Side-chain swaps in a nanobody designed against UPF0235 protein KGY41_05715

The target is UPF0235 protein KGY41_05715 from Desulfovermiculus, with the sequence: MYKADQCIQPQSQGCQIRIWVQPGAKKTELAGLYQGCIKVRLKAPPVDNKANRELVAFLAHTLGLKPRHIRLTSGQNSRKKIFHIQMDAQPDVSSLRRALCP

The starting nanobody, numbered sequentially along its chain, is: QVQLQESGGGLVQAGGSLRLSCAASGRTDRIVLMGWFRQAPGKEREFVAAINTIFGSTNYADSVKGRFTISRDNAKNTVYLQMNSLKPEDTAVYYCAARSFDSPREYFGYWGQGTQVTVSS

Predicted structure:
Amino acid sequence: MYKADQCIQPQSQGCQIRIWVQPGAKKTELAGLYQGCIKVRLKAPPVDNKANRELVAFLAHTLGLKPRHIRLTSGQNSRKKIFHIQMDAQPDVSSLRRALCP
Amino acid sequence: QVQLQESGGGLVQAGGSLRLSCAASGRTDRIVLMGWFRQAPGKEREFVAAINTIFGSTNYADSVKGRFTISRDNAKNTVYLQMNSLKPEDTAVYYCAARSFDSPREYFGYWGQGTQVTVSS
């Protein structure tokens, strides 16, 4: 059973992704999978709006999207965060997995 | 790294059509955007069209909307630009460009050598 399938939930208008934040990093970067989530190392603690906005910007850059397409739906003050990526169609899941789990 | 090779340019009469191709090779598994830019003599390079490889979404410059269509063949790592209703002002060198996840550059970090499109009256 692939753990990446737990992290990415395709929907008719985009997808949800589950993120685990590892704070205290020198730079924000992808760090594989952890506990059914895509792990992201983050410089700031994962508990304020600035950190959440930086994570949205990072995900948008990684996926070639504009930040307005990415919305935090759960985990405002938590290491475990769920984001919705709003698009008119479902993603190519294989390509999305490769971009988020290199 | 990523290498891009354009093809399909040429001479065409106004009102005609051309289809450009761009084949990507190398580390193509990390490409998130592919697109086209063009540069007419004495002018700056300008954006034409782009496609997101994960979501399939497309964006076009206003000057080409309704006439040009970008598409992608994921199996071949190739994008196409179908150019219809061509005008003399579309005359330019057309460049394929790509953005990779691991590119240090902000927008497009990889570029092809370009293919000439000439639209005659």

All structures and effects on binding described here come from computer models, and none has been tested by experiment.

Mutant 1 carries the swaps D29F and S103A. In the starting nanobody, D29 of CDR1 grazes target R98, and S103 of CDR3 has no stable partner. The predicted effect is neutral, so the parent sequence is unchanged. F29 rests against R98, the A103 backbone hydrogen-bonds to target H61, and nanobody F55 picks up target L63. These added contacts bring no evident advantage.

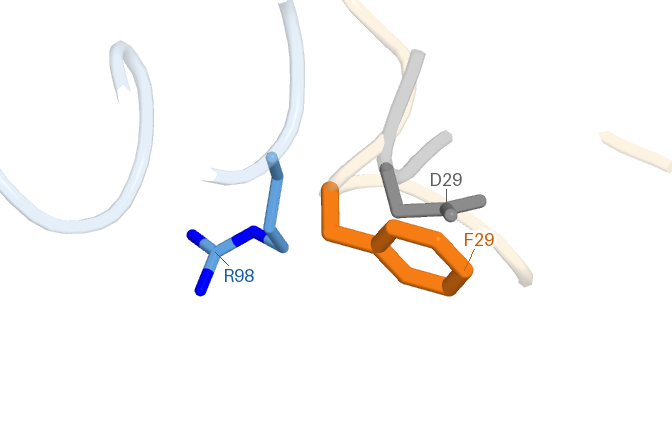
D29F beside target R98, with the old side chain in gray, the new one in orange and target residues in blue. Only one of the repeated predictions is pictured each time, with dashes for its possible hydrogen bonds; the text counts only contacts that most of the models share.

Mutant 2 combines D29F and S103A with F101Y in CDR3, where the phenylalanine lies against target L30 and T62. Again the model predicts essentially no change, and the parent stays. Positions 29 and 103 make the same contacts as in mutant 1, while Y101 trades its former partners for target P102. Since only F101Y separates the two mutants, the added hydroxyl seems to matter little in this setting.

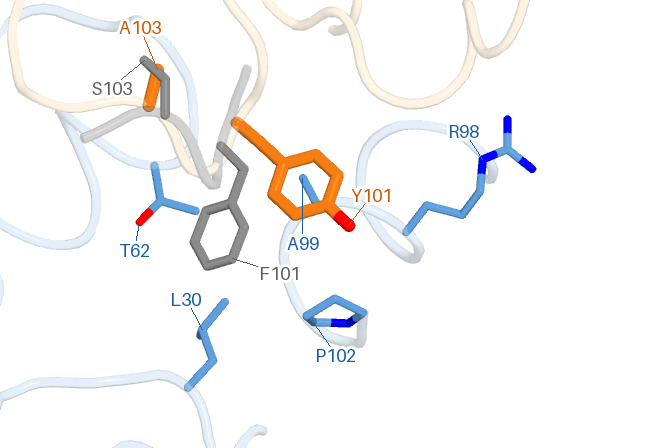
F101Y and S103A, shown with target L30, T62, R98, A99 and P102.

Mutant 3 pairs D29F and F101Y with G56S, at a CDR2 glycine that makes no lasting contact with the target. The predicted effect is positive, and this mutant becomes the parent sequence. F29 again meets target R98, Y101 spreads across target T62, R98, A99 and P102, and the backbone of nanobody P104 hydrogen-bonds to target H61. S56 has no stable partner either. The difference from mutant 2 is serine at both 56 and 103, so the benefit may be indirect, perhaps through loop shape.

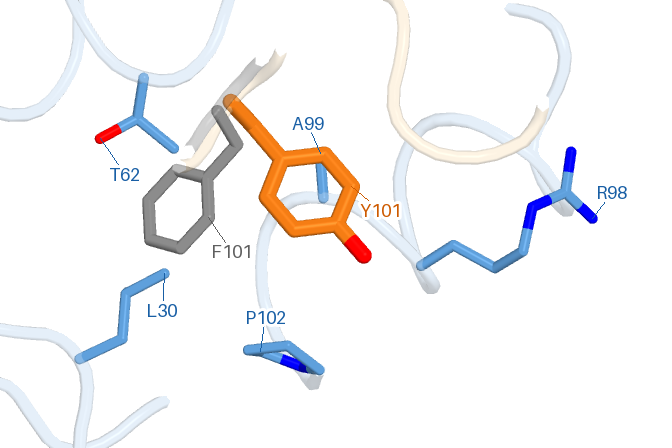
F101Y among target L30, T62, R98, A99 and P102.

Mutant 4 makes two CDR3 swaps, Y101S and R105T. Y101 covers the target patch just described, whereas R105 only brushes target H61. Together the swaps have a positive predicted effect, and both enter the parent sequence. S101 keeps target T62 and A99, and T105 remains marginal. Nanobody P104 loses its bond to H61, but E106 now lies against that histidine and hydrogen-bonds to it, and nanobody R30 reaches target P102. Smaller side chains may let CDR3 settle with its glutamate facing the imidazole, although the two swaps cannot be separated here.

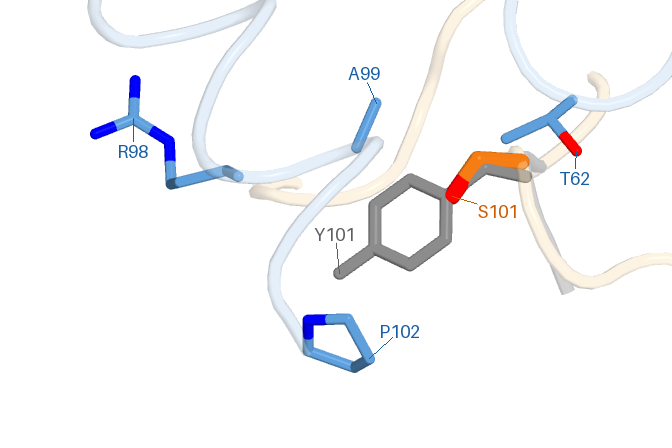
Y101S with target T62, R98, A99 and P102.

Mutant 5 introduces I54V, S57A and T105R. In CDR2, I54 sits against target S95 and L96 and shares a backbone hydrogen bond with target D92, while S57 skims target M87. T105 lightly touches target H61. The predicted effect is negative, and the parent is retained. Each new residue keeps its predecessor's contacts, and nanobody S101 gains a bond to the backbone of target A99. However, nanobody E106 leaves H61 and L33 leaves target G64. One possibility is that the restored arginine draws the neighboring glutamate away from the target.

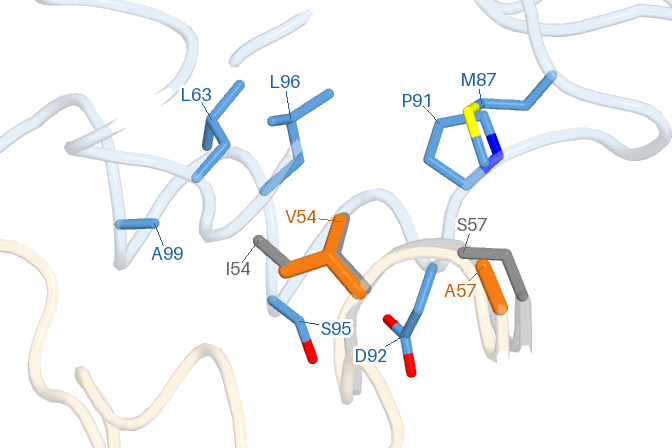
I54V and S57A, with target L63, M87, P91, D92, S95, L96 and A99.

Mutant 6 changes CDR2 through N52G and F55H. N52 hydrogen-bonds to the backbone of target L63 and G64, and F55 nestles among target C15, L65, I85, M87 and P91. The predicted effect is strongly negative, and neither swap is kept. The model finds no reliable binding arrangement, so new contacts cannot be assigned. Glycine removes the bonding amide and histidine brings a polar ring to a hydrophobic pocket, and either could be responsible.

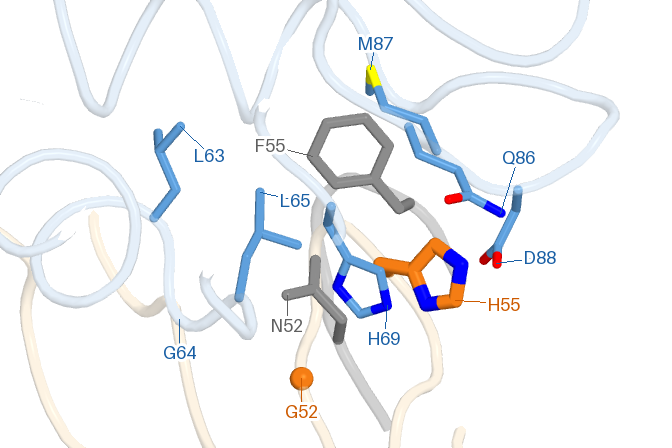
N52G and F55H, with target L63, G64, L65, H69, Q86, M87 and D88.

In mutant 7 the swaps are S101F and T105R, replacing the serine that touches target T62 and A99 and the threonine at the edge of target H61. The parent stays in place after a negative predicted effect. F101 contacts target R98 and A99, and R105 has no steady partner. Nanobody F29 and R30 lose target R98 and P102, respectively, and E106 loses its hydrogen bond to H61. That bond also disappears in mutant 5, which supports the idea that arginine at 105 disfavors it.

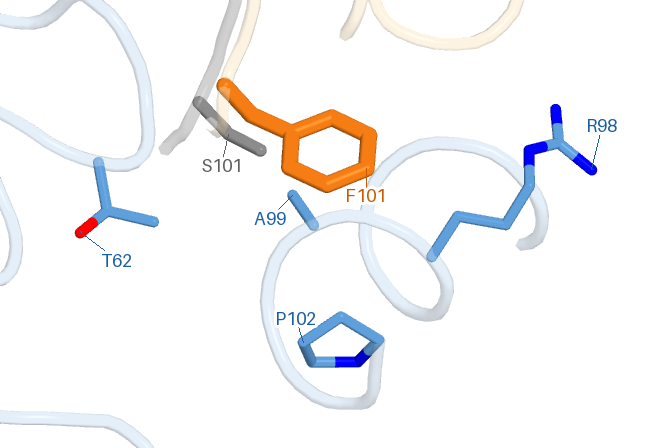
S101F near target T62, R98, A99 and P102.

Mutant 8 contains F29D, M34I and S103A. F29 leans on target R98, M34 in CDR1 has no persistent target contact, and the S103 backbone hydrogen-bonds to target H61. This time the predicted effect is positive, and all three swaps pass into the parent sequence. D29 forms a backbone hydrogen bond with R98, I34 stays out of the interface, and A103 preserves the bond to H61. An acidic residue may suit the arginine's surroundings better than an exposed ring, and I34 may influence the nanobody's internal packing, but the contacts do not show which swap helps.

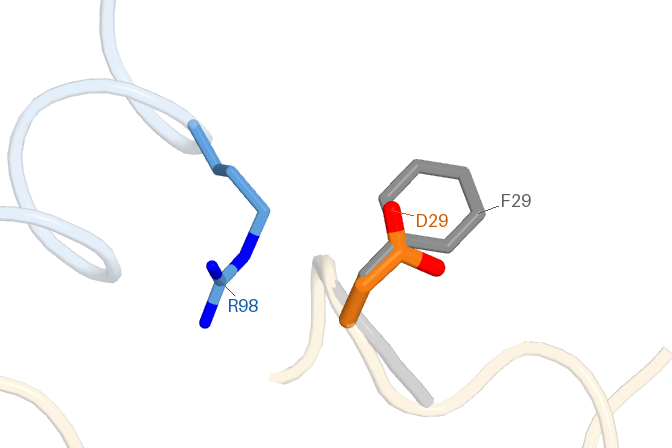
F29D next to target R98.

Mutant 9 brings together R30N, I54P and F55L. Nanobody R30 now only grazes target P102. I54 contacts target L63, S95 and L96 and bonds to D92 through its backbone, while F55 occupies its hydrophobic pocket. With a strongly negative predicted effect, the mutant is set aside. No dependable complex emerges. Proline lacks the backbone NH and restricts the loop, and leucine is smaller than phenylalanine, so the two CDR2 swaps are plausible causes.

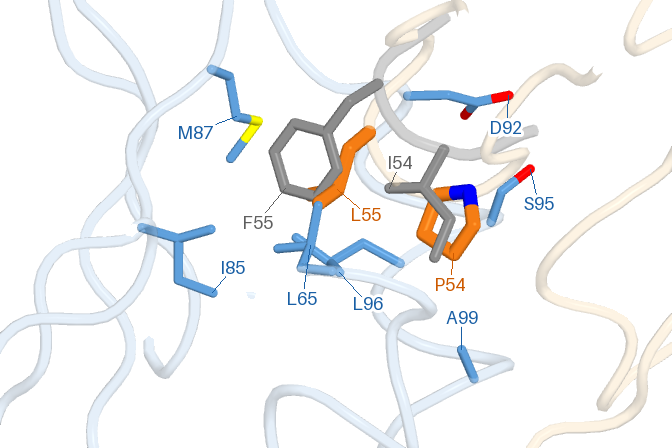
I54P and F55L, with target L65, I85, M87, D92, S95, L96 and A99.

Mutant 10 carries D29Q, T53Y and R99L. D29 has its backbone bond with target R98, and T53 in CDR2 skims target D92 and S95. R99 in CDR3 lies against target H61 and hydrogen-bonds to it, including to its backbone. The predicted effect is negative, leaving the parent unchanged. Q29 keeps its bond and adds packing on R98, Y53 remains peripheral, and L99 only brushes target H61, T62 and G64. Nanobody R30 and S101 gain bonds to the target backbone, but L33, I54 and S101 lose contact with target G64, L63 and T62, respectively. Leucine cannot replace the arginine's hydrogen bonds, which probably loosens this part of the interface.

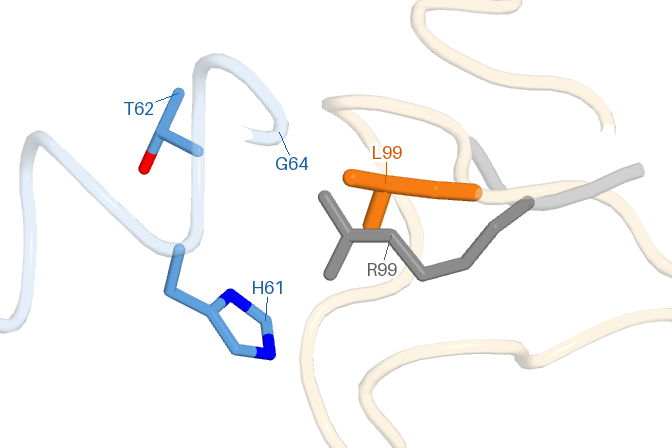
R99L beside target H61, T62 and G64.

Mutant 11 alters CDR2 with I54H, F55M and N59S. I54 and F55 make the hydrophobic contacts described above, and N59 lightly touches target K66. The swaps are dropped because their predicted effect is strongly negative. The model cannot place this nanobody with confidence. A polar ring at 54 and a flexible chain at 55 may fit the largely nonpolar surface poorly, though neither is tested alone.

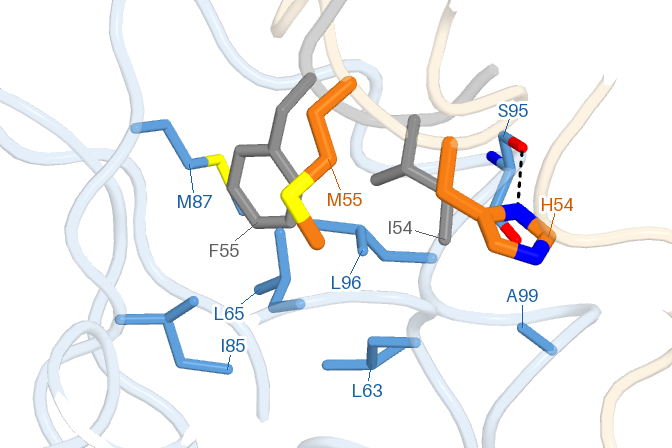
I54H and F55M, with target L63, L65, I85, M87, S95, L96 and A99.

Mutant 12 consists of R30W, V32H and R99K. In CDR1, R30 is at the fringe of target P102 and V32 rests on target L63, while R99 holds target H61. Here too the predicted effect is strongly negative, and the parent stands. W30 finds no stable partner, H32 contacts target A99 instead of L63, and K99 merely grazes H61. Nanobody I54 loses L63, S101 loses A99, and E106 loses its bond to H61. Lysine keeps the charge but not the bonds, suggesting that the arginine's flat, multiply donating guanidinium group matters.

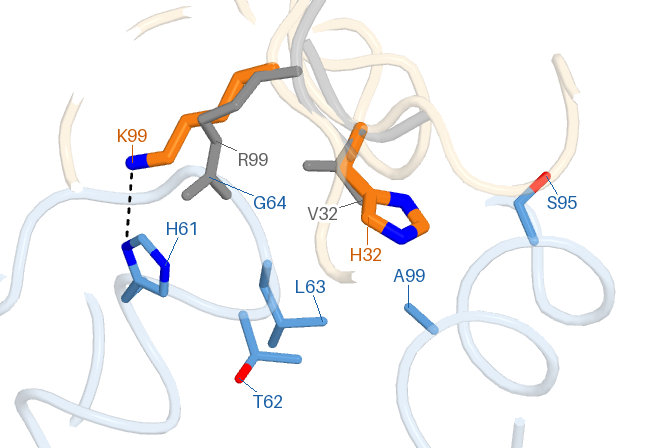
V32H and R99K, with target H61, T62, L63, G64, S95 and A99.

Mutant 13 has V32A, N52V and S101G. The original residues contact target L63, the backbone of target L63 and G64, and target T62 and A99, respectively. A negative predicted effect rules out carrying these forward. A32 and G101 touch the target only lightly, V52 lies against target G64 and L65 without hydrogen bonds, and nanobody I54 loses L63. The likely cost is thinner packing together with the loss of a polar partner for the target backbone.

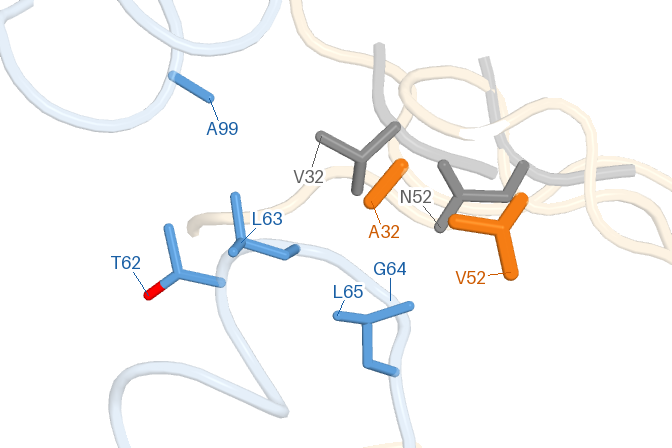
V32A and N52V, with target T62, L63, G64, L65 and A99.

Mutant 14 applies N52T and N59H to the asparagine that bonds to the backbone of target L63 and G64 and the one that skims target K66. The predicted effect is strongly negative, so the parent is kept. T52 touches G64 without hydrogen-bonding, and H59 lies against K66. Nanobody F55 gains target G14 and Q90 but loses C15, L33 leaves G64, and E106 loses its bond to target H61. Threonine, like valine, seems unable to reproduce the reach and bonding of the amide, although H59 may also contribute.

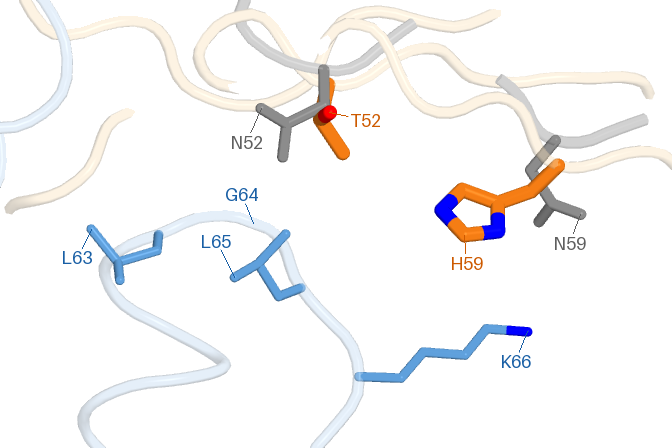
N52T and N59H, with target L63, G64, L65 and K66.

Mutant 15 joins F55M, at the ring in the target's hydrophobic pocket, to E106Q, at the glutamate that bonds to target H61. The pair has a strongly negative predicted effect and is not adopted. No trustworthy bound structure results. Both swaps look conservative, but one removes an aromatic ring and the other a charge, possibly weakening two separate anchors at once.

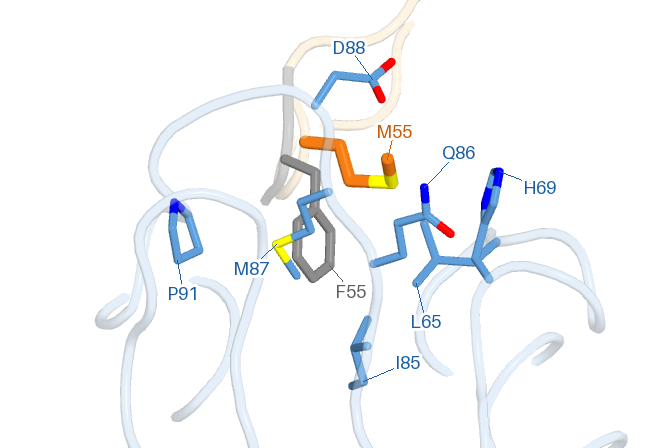
F55M with target L65, H69, I85, Q86, M87, D88 and P91.

Mutant 16 makes the swaps V32F, L33N and R99S. V32 rests on target L63, its CDR1 neighbor L33 covers target G64, and R99 bonds to target H61. The predicted effect is strongly negative, and the parent is again retained. F32 spreads over target T62, L63 and G64, N33 scarcely reaches G64, and S99 has no steady contact. Nanobody I54 loses L63, and S101 loses both T62 and target A99. The bulky ring may displace its neighbors, while serine is probably too short to reach H61.

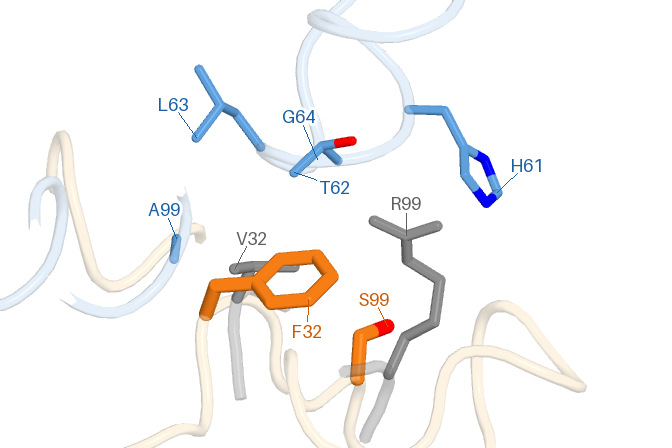
V32F and R99S, with target H61, T62, L63, G64 and A99.

The best design overall is mutant 8, which differs from the start by M34I, G56S, F101S, S103A and R105T. Its modeled interface is confident, and it is predicted to bind far better than the starting nanobody. Its sequence is: QVQLQESGGGLVQAGGSLRLSCAASGRTDRIVLIGWFRQAPGKEREFVAAINTIFSSTNYADSVKGRFTISRDNAKNTVYLQMNSLKPEDTAVYYCAARSSDAPTEYFGYWGQGTQVTVSS

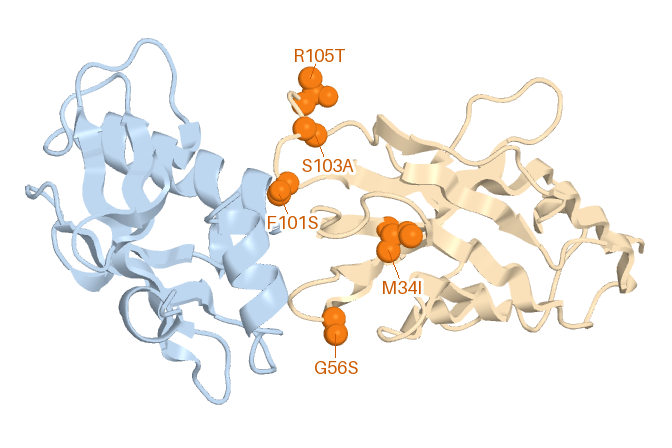
The final complex, with the target in pale blue, the nanobody in pale orange and side chains that differ from the start as orange spheres.

The predictions favor a binder that pairs hydrophobic packing with well-placed hydrogen bonds. In CDR2, they favor an aromatic F55 in the pocket of target C15, L65, I85, M87 and P91, an aliphatic I54 against target L63, S95 and L96 with its backbone bonded to D92, and the N52 amide facing the backbone of target L63 and G64. In CDR1, medium-sized nonpolar V32 and L33 cover that same turn, and D29 sits by target R98. CDR3 surrounds target H61 with the R99 guanidinium, the E106 carboxylate and the backbone at 103, accompanied by a small serine at 101 and threonine at 105.

The models argue against restoring arginine at 105 or replacing V32, N52, I54, F55 or R99, even with similar residues. Every mutant that changes F55 loses a reliable modeled complex. Because all swaps come in combinations, these preferences remain inferences, and extra contacts from larger side chains do not by themselves signal better predicted binding.